# Fitting a nanobody to an ABC transporter domain

The starting design is a 117-residue nanobody that rests all three of its CDR loops, plus a little framework, against its target, an ABC transporter domain-containing protein. Every structure and binding outcome here is computed, not measured.

Target sequence: MIKISDLTVKYKNEKAIDSLSLSIEKGKTYAIIGKSGCGKTTLLYTIAGLISNYEGKLEIEGETSLILQNLGLFNWFTVYKNIELGLNKYKFTKKQKEKLVNDVLKELDLLSFKNKYPKELSGGQKQRVAIARTIISNPETLLLDEATSALDSINKEKIQDLLLDIKDKRNNTMILVTHSIEEAVFLGEYIVVMKDGKIHSIINNRYFGDKDIRKKQEYIEICNEVRGKLYD

Starting nanobody: EVQLVESGGGLVQPGRSLTLSCAASGSLFQIYQYGWYRQAPGKQRELVAAIALYGIGYADSVKGRFTISRDNAKNSIYLQMNSLRPEDTALYYCARWGDDDYDYIYWGQGTQVTVSS

Computed backbone of the complex, before any changes:
């Protein structure tokens, strides 16, 4: 459960977020979409605790874990060591860490790349490493900052399918920021349209969770609804 | 525009300490990956330490002696160098990795550290 009450975030005299209220239900996925400068990234980073100078109230239950658009992988660390960073907040023995890292490597089909470095990986494999680092601590809430934006269309869809699988298996809360209407409709159970630091509308995606939705007329209809809200 | 400005270099005796500072331009300073590299005469630039949202890394040659840190309010990165040795003599560069991970590094102009033998 995340409850946001009258949140205002200012840079000098400009409000990046303007008296915004939003409740995020446990175990649900919220896709935040809007034009450049609408405040979506500011909102995500405030929830992540990276922006602390704000007015209003922010109540967050459980731990959050953030995937940055730039992934944040250390080039001089192996895949194993990069993923292990996701456990830095916690006190685990070396043996416990080894089990957790190996389990998530297996879950994300990365076990054979354990000792490789990021430069030896495809873009999709780098993405999977960033996801592994994020989910290894089993956080209550996943925060995604345009996490698939650098991928080609085929690899983007594979990562989106993976994110749904993780959501199904772990039942975590997910908040993602995207500029892609198609991504918001595929991943978002609720699609939050932002304008000028405020919530313009929230669309309940009743077809959420259907992995075949991209082939269906309903997908086009919801994409068009989102497009209408985004540009009106 | 990314700008990195180093300071704090100088001449020190072996076994002494020195703190390097790097002022970084831009907003949302804390989401980027920063580091310190060094280059001795005739050698390749080598990573000394790095700091990012997810953690900190050190070269084996400096572990236990050097500490990287940051001050998000001042958009600044620091390298505390203790127990300095003559082989730490180098031009020290502040670095920020580009938004496209691994392909581009923004460099400062460097600050000289000399440890007299």
């Amino acid at each position: 459960m995340i409850k946001i009450s009258d949140l205002t975030v200012k840079y000098k005299n400009e409000k990046a977020i303007d008296s915004l209220s939003l409740s995020i239900e446990k175990g649900k996925t919220y896709a935040i979409i809007g034009k450049s400068g609408c405040g979506k990234t500011t909102l995500l980073y405030t929830i992540a605790g990276l922006i602390s100078n704000y007015e209003g109230k922010l109540e967050i239950e459980g731990e959050t874990s953030l995937i940055l658009q730039n992934l944040g992988l250390f080039n001089w660390f192996t895949v194993y060591k990069n993923i292990e960073l996701g456990l830095n907040k916690y006190k685990f023995t070396k043996k416990q860490k080894e089990k957790l890292v190996n389990d998530v490597l297996k879950e994300l089909d990365l076990l054979s790349f354990k000792n490789k470095y990021p430069k030896e990986l495809s873009g999709g494999q780098k993405q999977r490493v960033a996801i592994a680092r994020t989910i290894i601590s089993n956080p209550e809430t996943l925060l995604l900052d345009e996490a698939t934006s650098a991928l080609d269309s085929i690899n983007k869809e594979k990562i989106q399918d993976l994110l749904l699988d993780i959501k199904d298996k772990r039942n975590n809360t997910m908040i993602l920021v995207t500029h892609s209407i198609e991504e918001a409709v595929f991943l978002g159970e609720y699609i939050v349209v932002m304008k000028d630091g405020k919530i313009h509308s929230i669309i309940n995606n009743r077809y959420f969770g259907d992995k075949d939705i991209r082939k269906k007329q309903e997908y086009i209809e919801i994409c068009n609804e989102v497009r209408g809200k985004l540009y009106d | 525009e990314v700008q990195l400005v180093e300071s704090g270099g100088g001449l020190v005796q072996p076994g002494r300490s020195l703190t390097l500072s790097c002022a970084a331009s831009g907003s949302l300073f804390q989401i980027y990956q920063y580091g310190w590299y060094r280059q001795a005469p005739g050698k390749q630039r080598e990573l000394v330490a790095a700091i990012a949202l997810y953690g900190i890394g050190y070269a084996d040659s400096v572990k236990g002696r050097f500490t990287i840190s940051r001050d998000n309010a001042k958009n600044s990165i620091y390298l505390q160098m203790n127990s300095l040795r003559p082989e730490d003599t180098a031009l020290y560069y502040c670095a920020r990795w580009g938004d496209d991970d691994y392909d581009y590094i923004y460099w400062g102009q460097g600050t000289q550290v000399t440890v007299s033998s």

Residues are numbered sequentially along each chain, not by an antibody scheme. In CDR1, Leu28, Gln30 and Ile31 cover the target's Tyr45, Leu50 and Leu68. CDR2 sets Tyr54 against target Leu68, Gly72 and Arg133, while CDR3 reaches target Asn75, Trp76 and Lys126.

Each step makes substitutions in the reference, meaning the best nanobody so far. They carry forward only if the variant beats it.

## Around target Phe74 and Trp76

Would Q33V, W97N and Y102P be a gain or a loss for binding? A predicted gain, and this becomes the reference. Binder Val33 gives up a hydrogen bond to the target's Leu73 backbone and lies against Gly72 and Phe74. The new Asn97 and Pro102 only graze the target. Elsewhere, binder Ile31 and Tyr54 gain hydrogen bonds to target Asn70 and Arg133, respectively, and binder Asp103 forms a salt bridge with target Lys126. Shedding bulk may let the loops settle better.

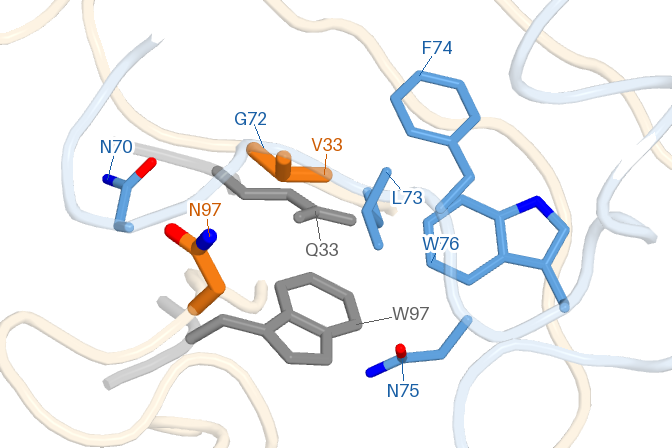
Q33V and W97N near target Gly72, Phe74 and Trp76, with old side chains gray, new ones orange and target residues blue. Each close-up shows one of several predicted models, with close polar atoms joined by dashes; the text goes by what most predictions agree on, which may be fewer bonds.

## Either side of target Leu68

Do I31Y and D103E improve recognition of the target? No, predicted recognition worsens. Binder Glu103 keeps the salt bridge, but Tyr31 loses the backbone hydrogen bond to target Asn70, and binder Gln30 loses its bond to target Leu50. The larger ring may nudge CDR1 out of place.

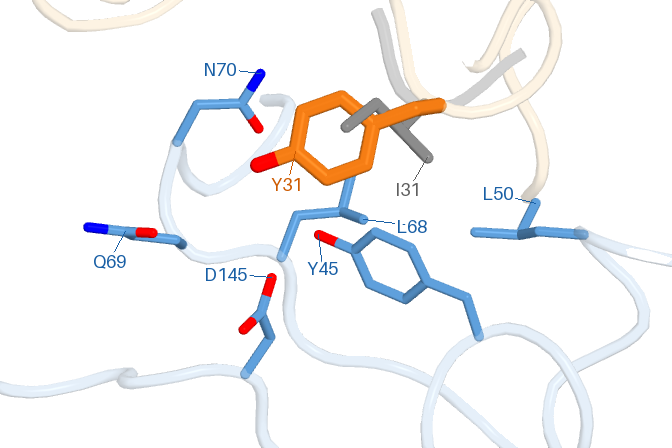
I31Y beside target Tyr45, Leu50, Leu68 and Asn70.

Would Y32D, Y54N and N97D be a step backward? Yes, modelled binding worsens sharply. Binder Tyr54 had touched the target's Leu68, Gly72 and Leu85 and hydrogen-bonded to its Arg133 and Leu66 backbone. Asparagine keeps only packing against Arg133, and neither new aspartate finds a lasting partner. Losing the ring is a plausible cause, though it is not tested alone.

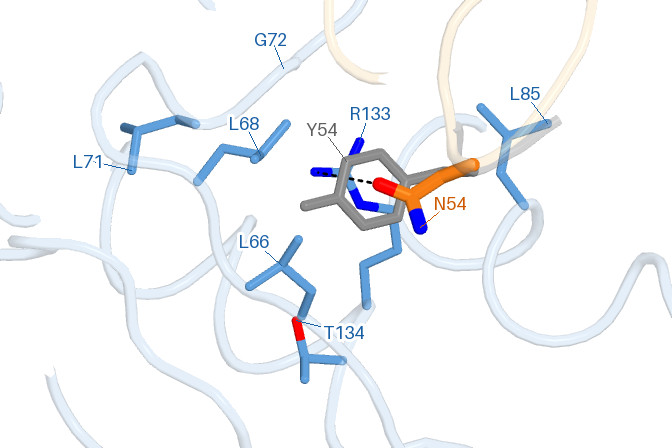
Y54N among target Leu66, Leu68, Leu85 and Arg133.

How does the I31L, G55Q and D103Y variant compare with the reference? It is predicted to bind far more weakly. It cannot be placed reliably on the target, so there are no new contacts to explain why, although tyrosine cannot keep the salt bridge to target Lys126.

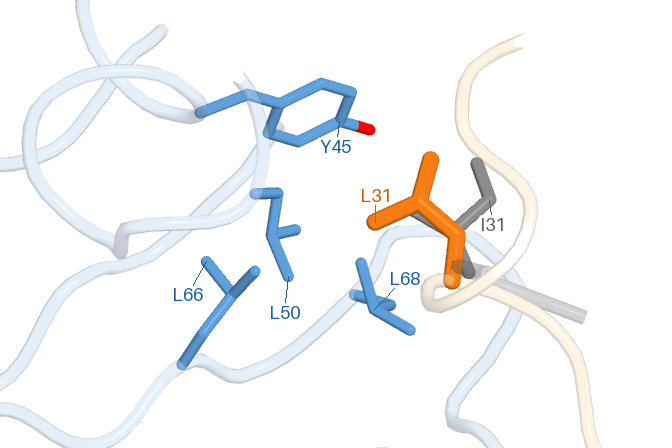
I31L with target Tyr45, Leu50 and Leu68.

## CDR2, target Arg133 and their surroundings

Would A52E and Y58R help or hurt binding? They are predicted to hurt. Binder Glu52 gains a salt bridge to target Arg133, but binder Tyr54 loses its hydrogen bond to that arginine and its contact with target Leu68. The new Arg58 merely brushes target Trp76. The glutamate may be competing with the tyrosine for a partner.

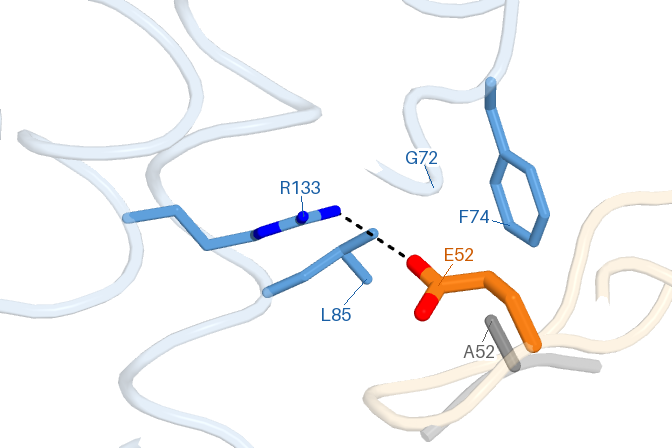
A52E near target Phe74 and Arg133.

Do I31V and Y54E confer better recognition? No, computed recognition declines. Binder Val31 still meets target Tyr45 and Leu68, but without the backbone bond to Asn70. Binder Glu54 retains only packing against target Arg133, and its charge probably suits the nearby leucines poorly.

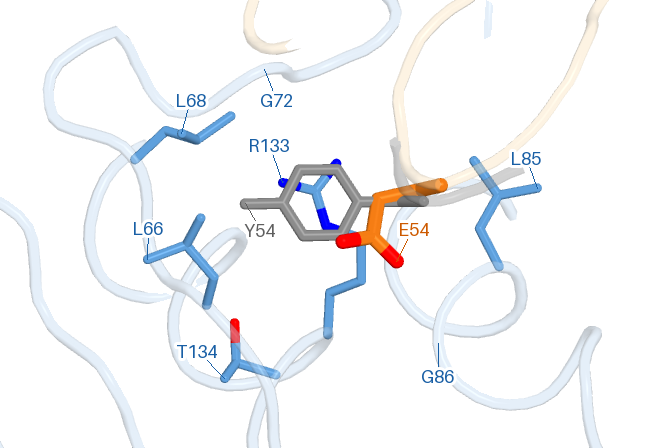
Y54E among target Leu68, Leu85 and Arg133.

Would A52S and D100Y set this binder back? No, they are a predicted step forward, and both join the reference. Binder Ser52 stays against target Phe74, as alanine did. Binder Asp100 had no stable contact, whereas Tyr100 leans on target Gln69, and binder Leu53 now reaches target Leu50. The added packing may explain the gain.

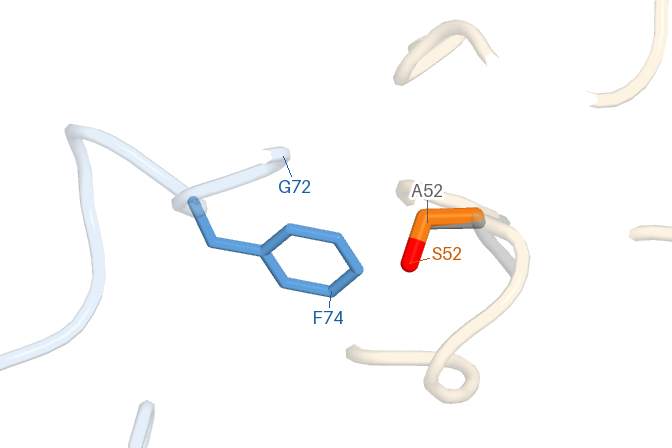
A52S beside target Gly72 and Phe74.

How does a variant with Y54T and I56L bind? More weakly than the reference, by prediction. Binder Thr54 touches target Arg133 but loses the tyrosine's hydrogen bonds and leucine contacts, probably because it is too short. Binder Leu56 remains as peripheral as the isoleucine was.

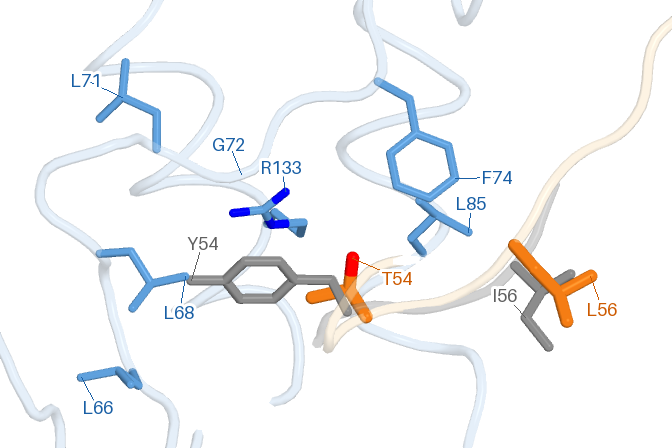
Y54T and I56L near target Leu68, Phe74, Leu85 and Arg133.

Are I31L and Y54E a gain or a loss? A large predicted loss. Binder Glu54 forms a salt bridge with target Arg133 but lets go of Leu68 and the Leu66 backbone. Binder Leu31 adds contact with target Leu50 while losing the bond to Asn70. A new charge pair apparently cannot make up for what is lost.

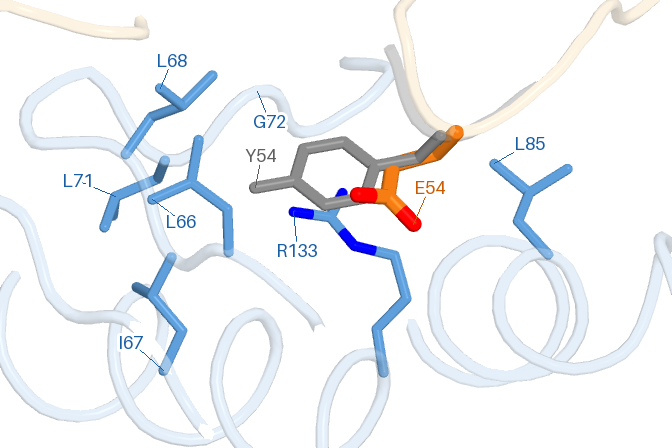
Y54E with target Leu66, Leu68, Leu85 and Arg133.

## Target Lys126 and the aromatic loop

Do Y58W, N97S and D103K improve recognition? No, it is expected to worsen. Binder Lys103 loses the salt bridge to target Lys126, and the like charges may repel. The new Trp58 and Ser97 make only glancing contacts. Binder Tyr37 also leaves target Trp76, and binder Tyr54 loses its hydrogen bond to target Arg133.

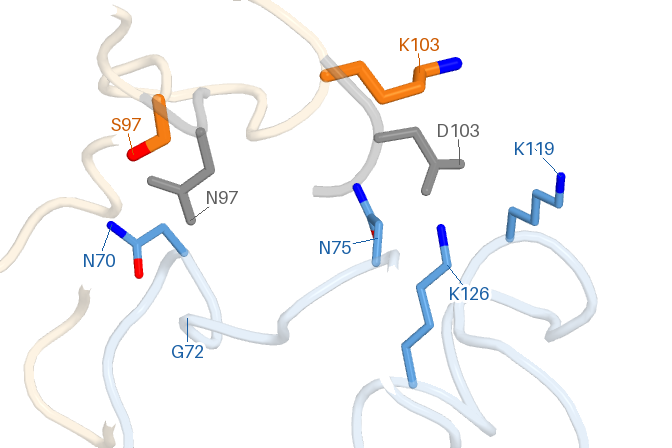
D103K and N97S near target Asn70, Lys119 and Lys126.

Would G55L and G57A be a step backward? Yes, predicted binding is much worse. Both new side chains press against target Phe74 and Phe77, where the glycines made little contact. However, binder Ile31 loses its bond to target Asn70, and binder Tyr37 and Tyr54 leave target Trp76 and Leu68, respectively. The glycines may permit a close approach or loop shape that side chains disrupt.

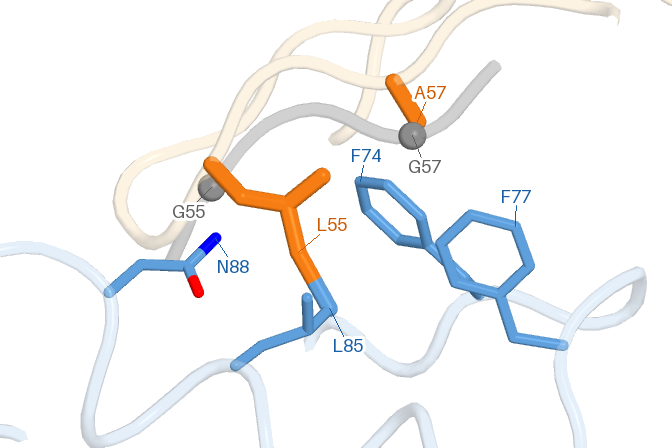
G55L and G57A beside target Phe74, Phe77 and Leu85.

How does the A50I and Y54H variant measure up? It is modelled to bind more weakly than the reference. Binder His54 preserves the hydrogen bond to target Arg133 but misses Leu68 and the Leu66 backbone, suggesting its ring is too small. Binder Ile50 also loses the alanine's contact with target Trp76.

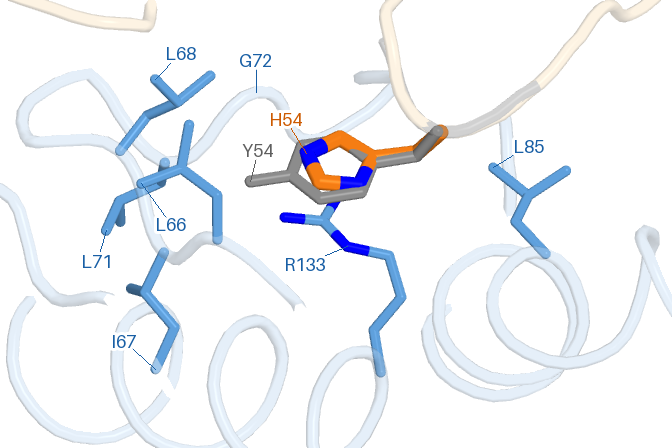
Y54H among target Leu66, Leu68, Leu85 and Arg133.

## Across the three binder loops

Would I31Q and Y54E be a gain or a loss? A heavy computed loss. Binder Gln31 hydrogen-bonds to target Tyr45 but forfeits the backbone bond to Asn70. Binder Glu54 rests against target Leu85 and Arg133 without the tyrosine's hydrogen bonds or Leu68 contact. This largely hydrophobic surface seems a poor home for the polar pair.

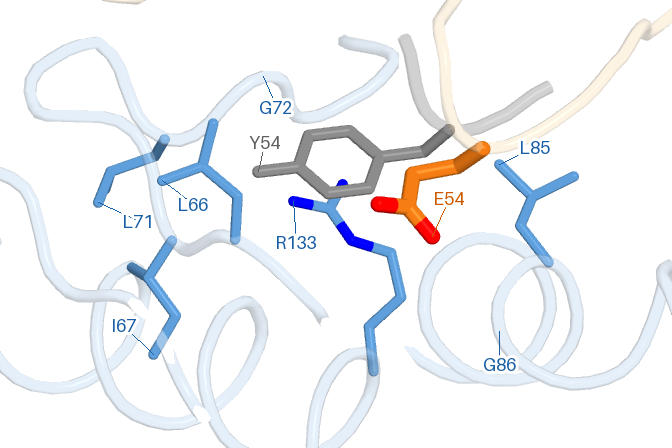
Y54E near target Leu66, Gly72, Leu85 and Arg133.

Does restoring the starting residues with V33Q and P102Y improve recognition? No, predicted recognition is about the same, so the reference stays. Binder Gln33 regains its bond to the target's Leu73 backbone, and binder Tyr102 spreads over target Leu73, Asn75, Pro118 and Lys126. Losses elsewhere, including binder Ile31's bond to target Asn70, may cancel those gains.

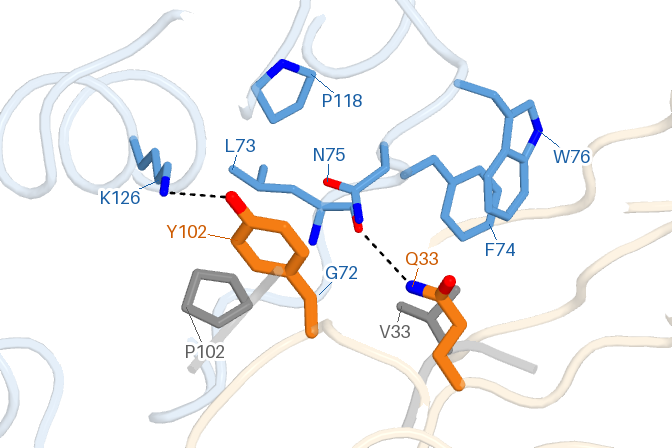
P102Y and V33Q with target Leu73, Asn75, Pro118 and Lys126.

Would I31V, N97D and D103L be a setback? No, the prediction is more like standing still, and they are not kept. Binder Val31 loses the bond to target Asn70, and binder Asp97 remains marginal. Binder Leu103 trades the salt bridge for packing against target Asn75, Pro118, Lys119 and Lys126, which may compensate.

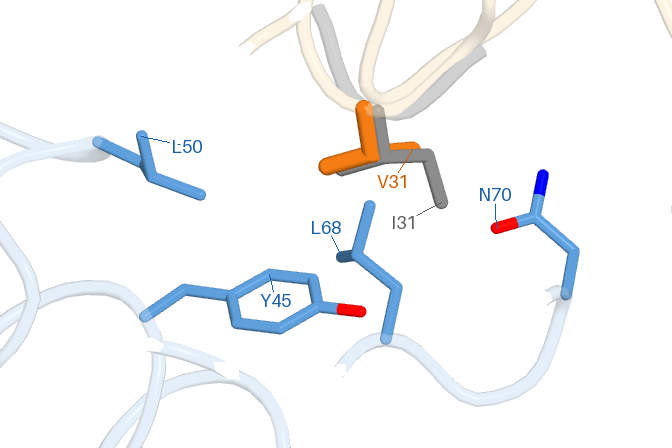
I31V beside target Tyr45, Leu68 and Asn70.

How does the V33K, L53S and D99S variant bind? Far more weakly than the reference, according to the prediction. No trustworthy bound arrangement emerges, so any explanation is tentative. Lysine brings a long, charged side chain where valine met target Gly72 and Phe74, and serine replaces the leucine that lay against target Leu50.

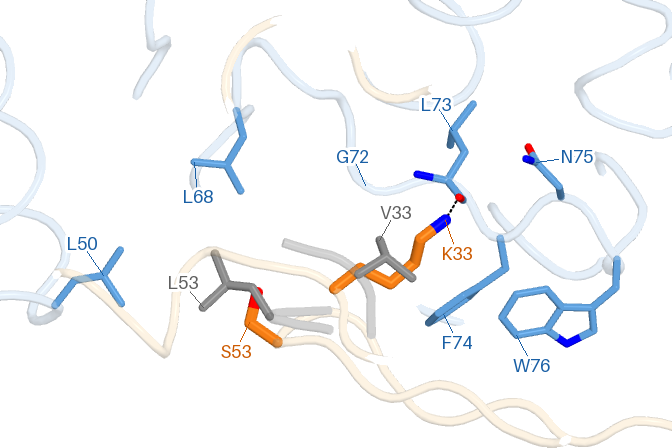
V33K and L53S with target Leu50, Gly72 and Phe74.

Are Y54W and D103L a gain or a loss? A predicted gain, and both enter the reference. Binder Trp54 gives up the tyrosine's hydrogen bonds but covers target Leu68, Gly72, Leu85 and Arg133, while its backbone bonds to target Asn88. Binder Leu103 swaps the salt bridge for contact with target Pro118 and Lys119. Broader nonpolar packing may be responsible, though neither substitution is tested alone.

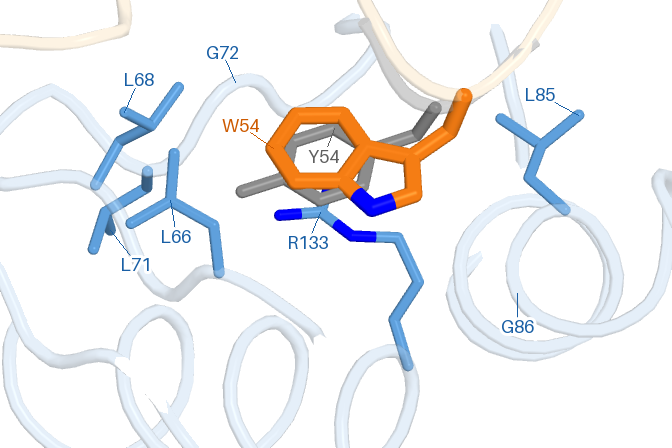
Y54W among target Leu68, Gly72, Leu85 and Arg133.

## The whole interface

The best design carries Q33V, A52S, Y54W, W97N, D100Y, Y102P and D103L. It is predicted to bind far better than the starting nanobody, with a confidently modelled interface.

Final sequence: EVQLVESGGGLVQPGRSLTLSCAASGSLFQIYVYGWYRQAPGKQRELVAAISLWGIGYADSVKGRFTISRDNAKNSIYLQMNSLRPEDTALYYCARNGDYDPLYIYWGQGTQVTVSS

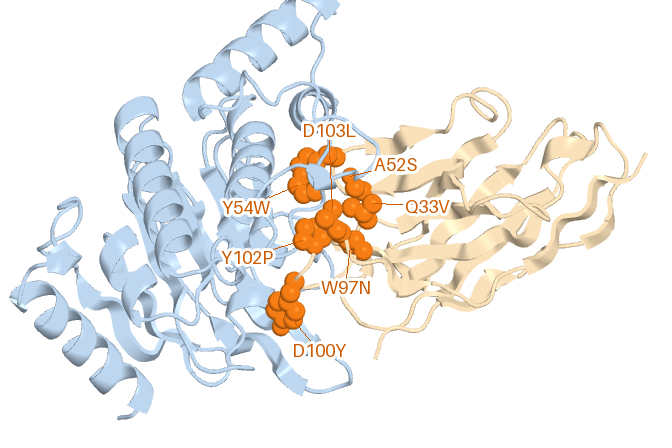
The final complex, with the target pale blue, the binder pale orange and side chains that differ from the start as orange spheres.

What does this target want? The predictions favor a large aromatic at binder position 54, spanning target Leu68, Leu85 and Arg133. Every variant with a smaller residue there fares worse, although each carries other substitutions too. In CDR1 they favor Ile31 against target Tyr45 and Leu68, with its backbone bonded to Asn70, supported by binder Leu28 and Gln30.

Around target Phe74 and Trp76, the favored binder residues are mostly compact: Ala50, Ser52 and glycines at 55 and 57, alongside framework Leu47. The binder's Val33 and Pro102 do about as well as glutamine and tyrosine together. Binder Leu53 and Tyr100 extend the packing to target Leu50 and Gln69, and binder position 103 accepts aspartate or leucine near the target's lysines.

The predictions argue against lysine at binder positions 33 and 103, a bulky ring at 31, and filling in the CDR2 glycines. They also discourage adding a salt bridge to target Arg133 at the expense of the aromatic packing beside it.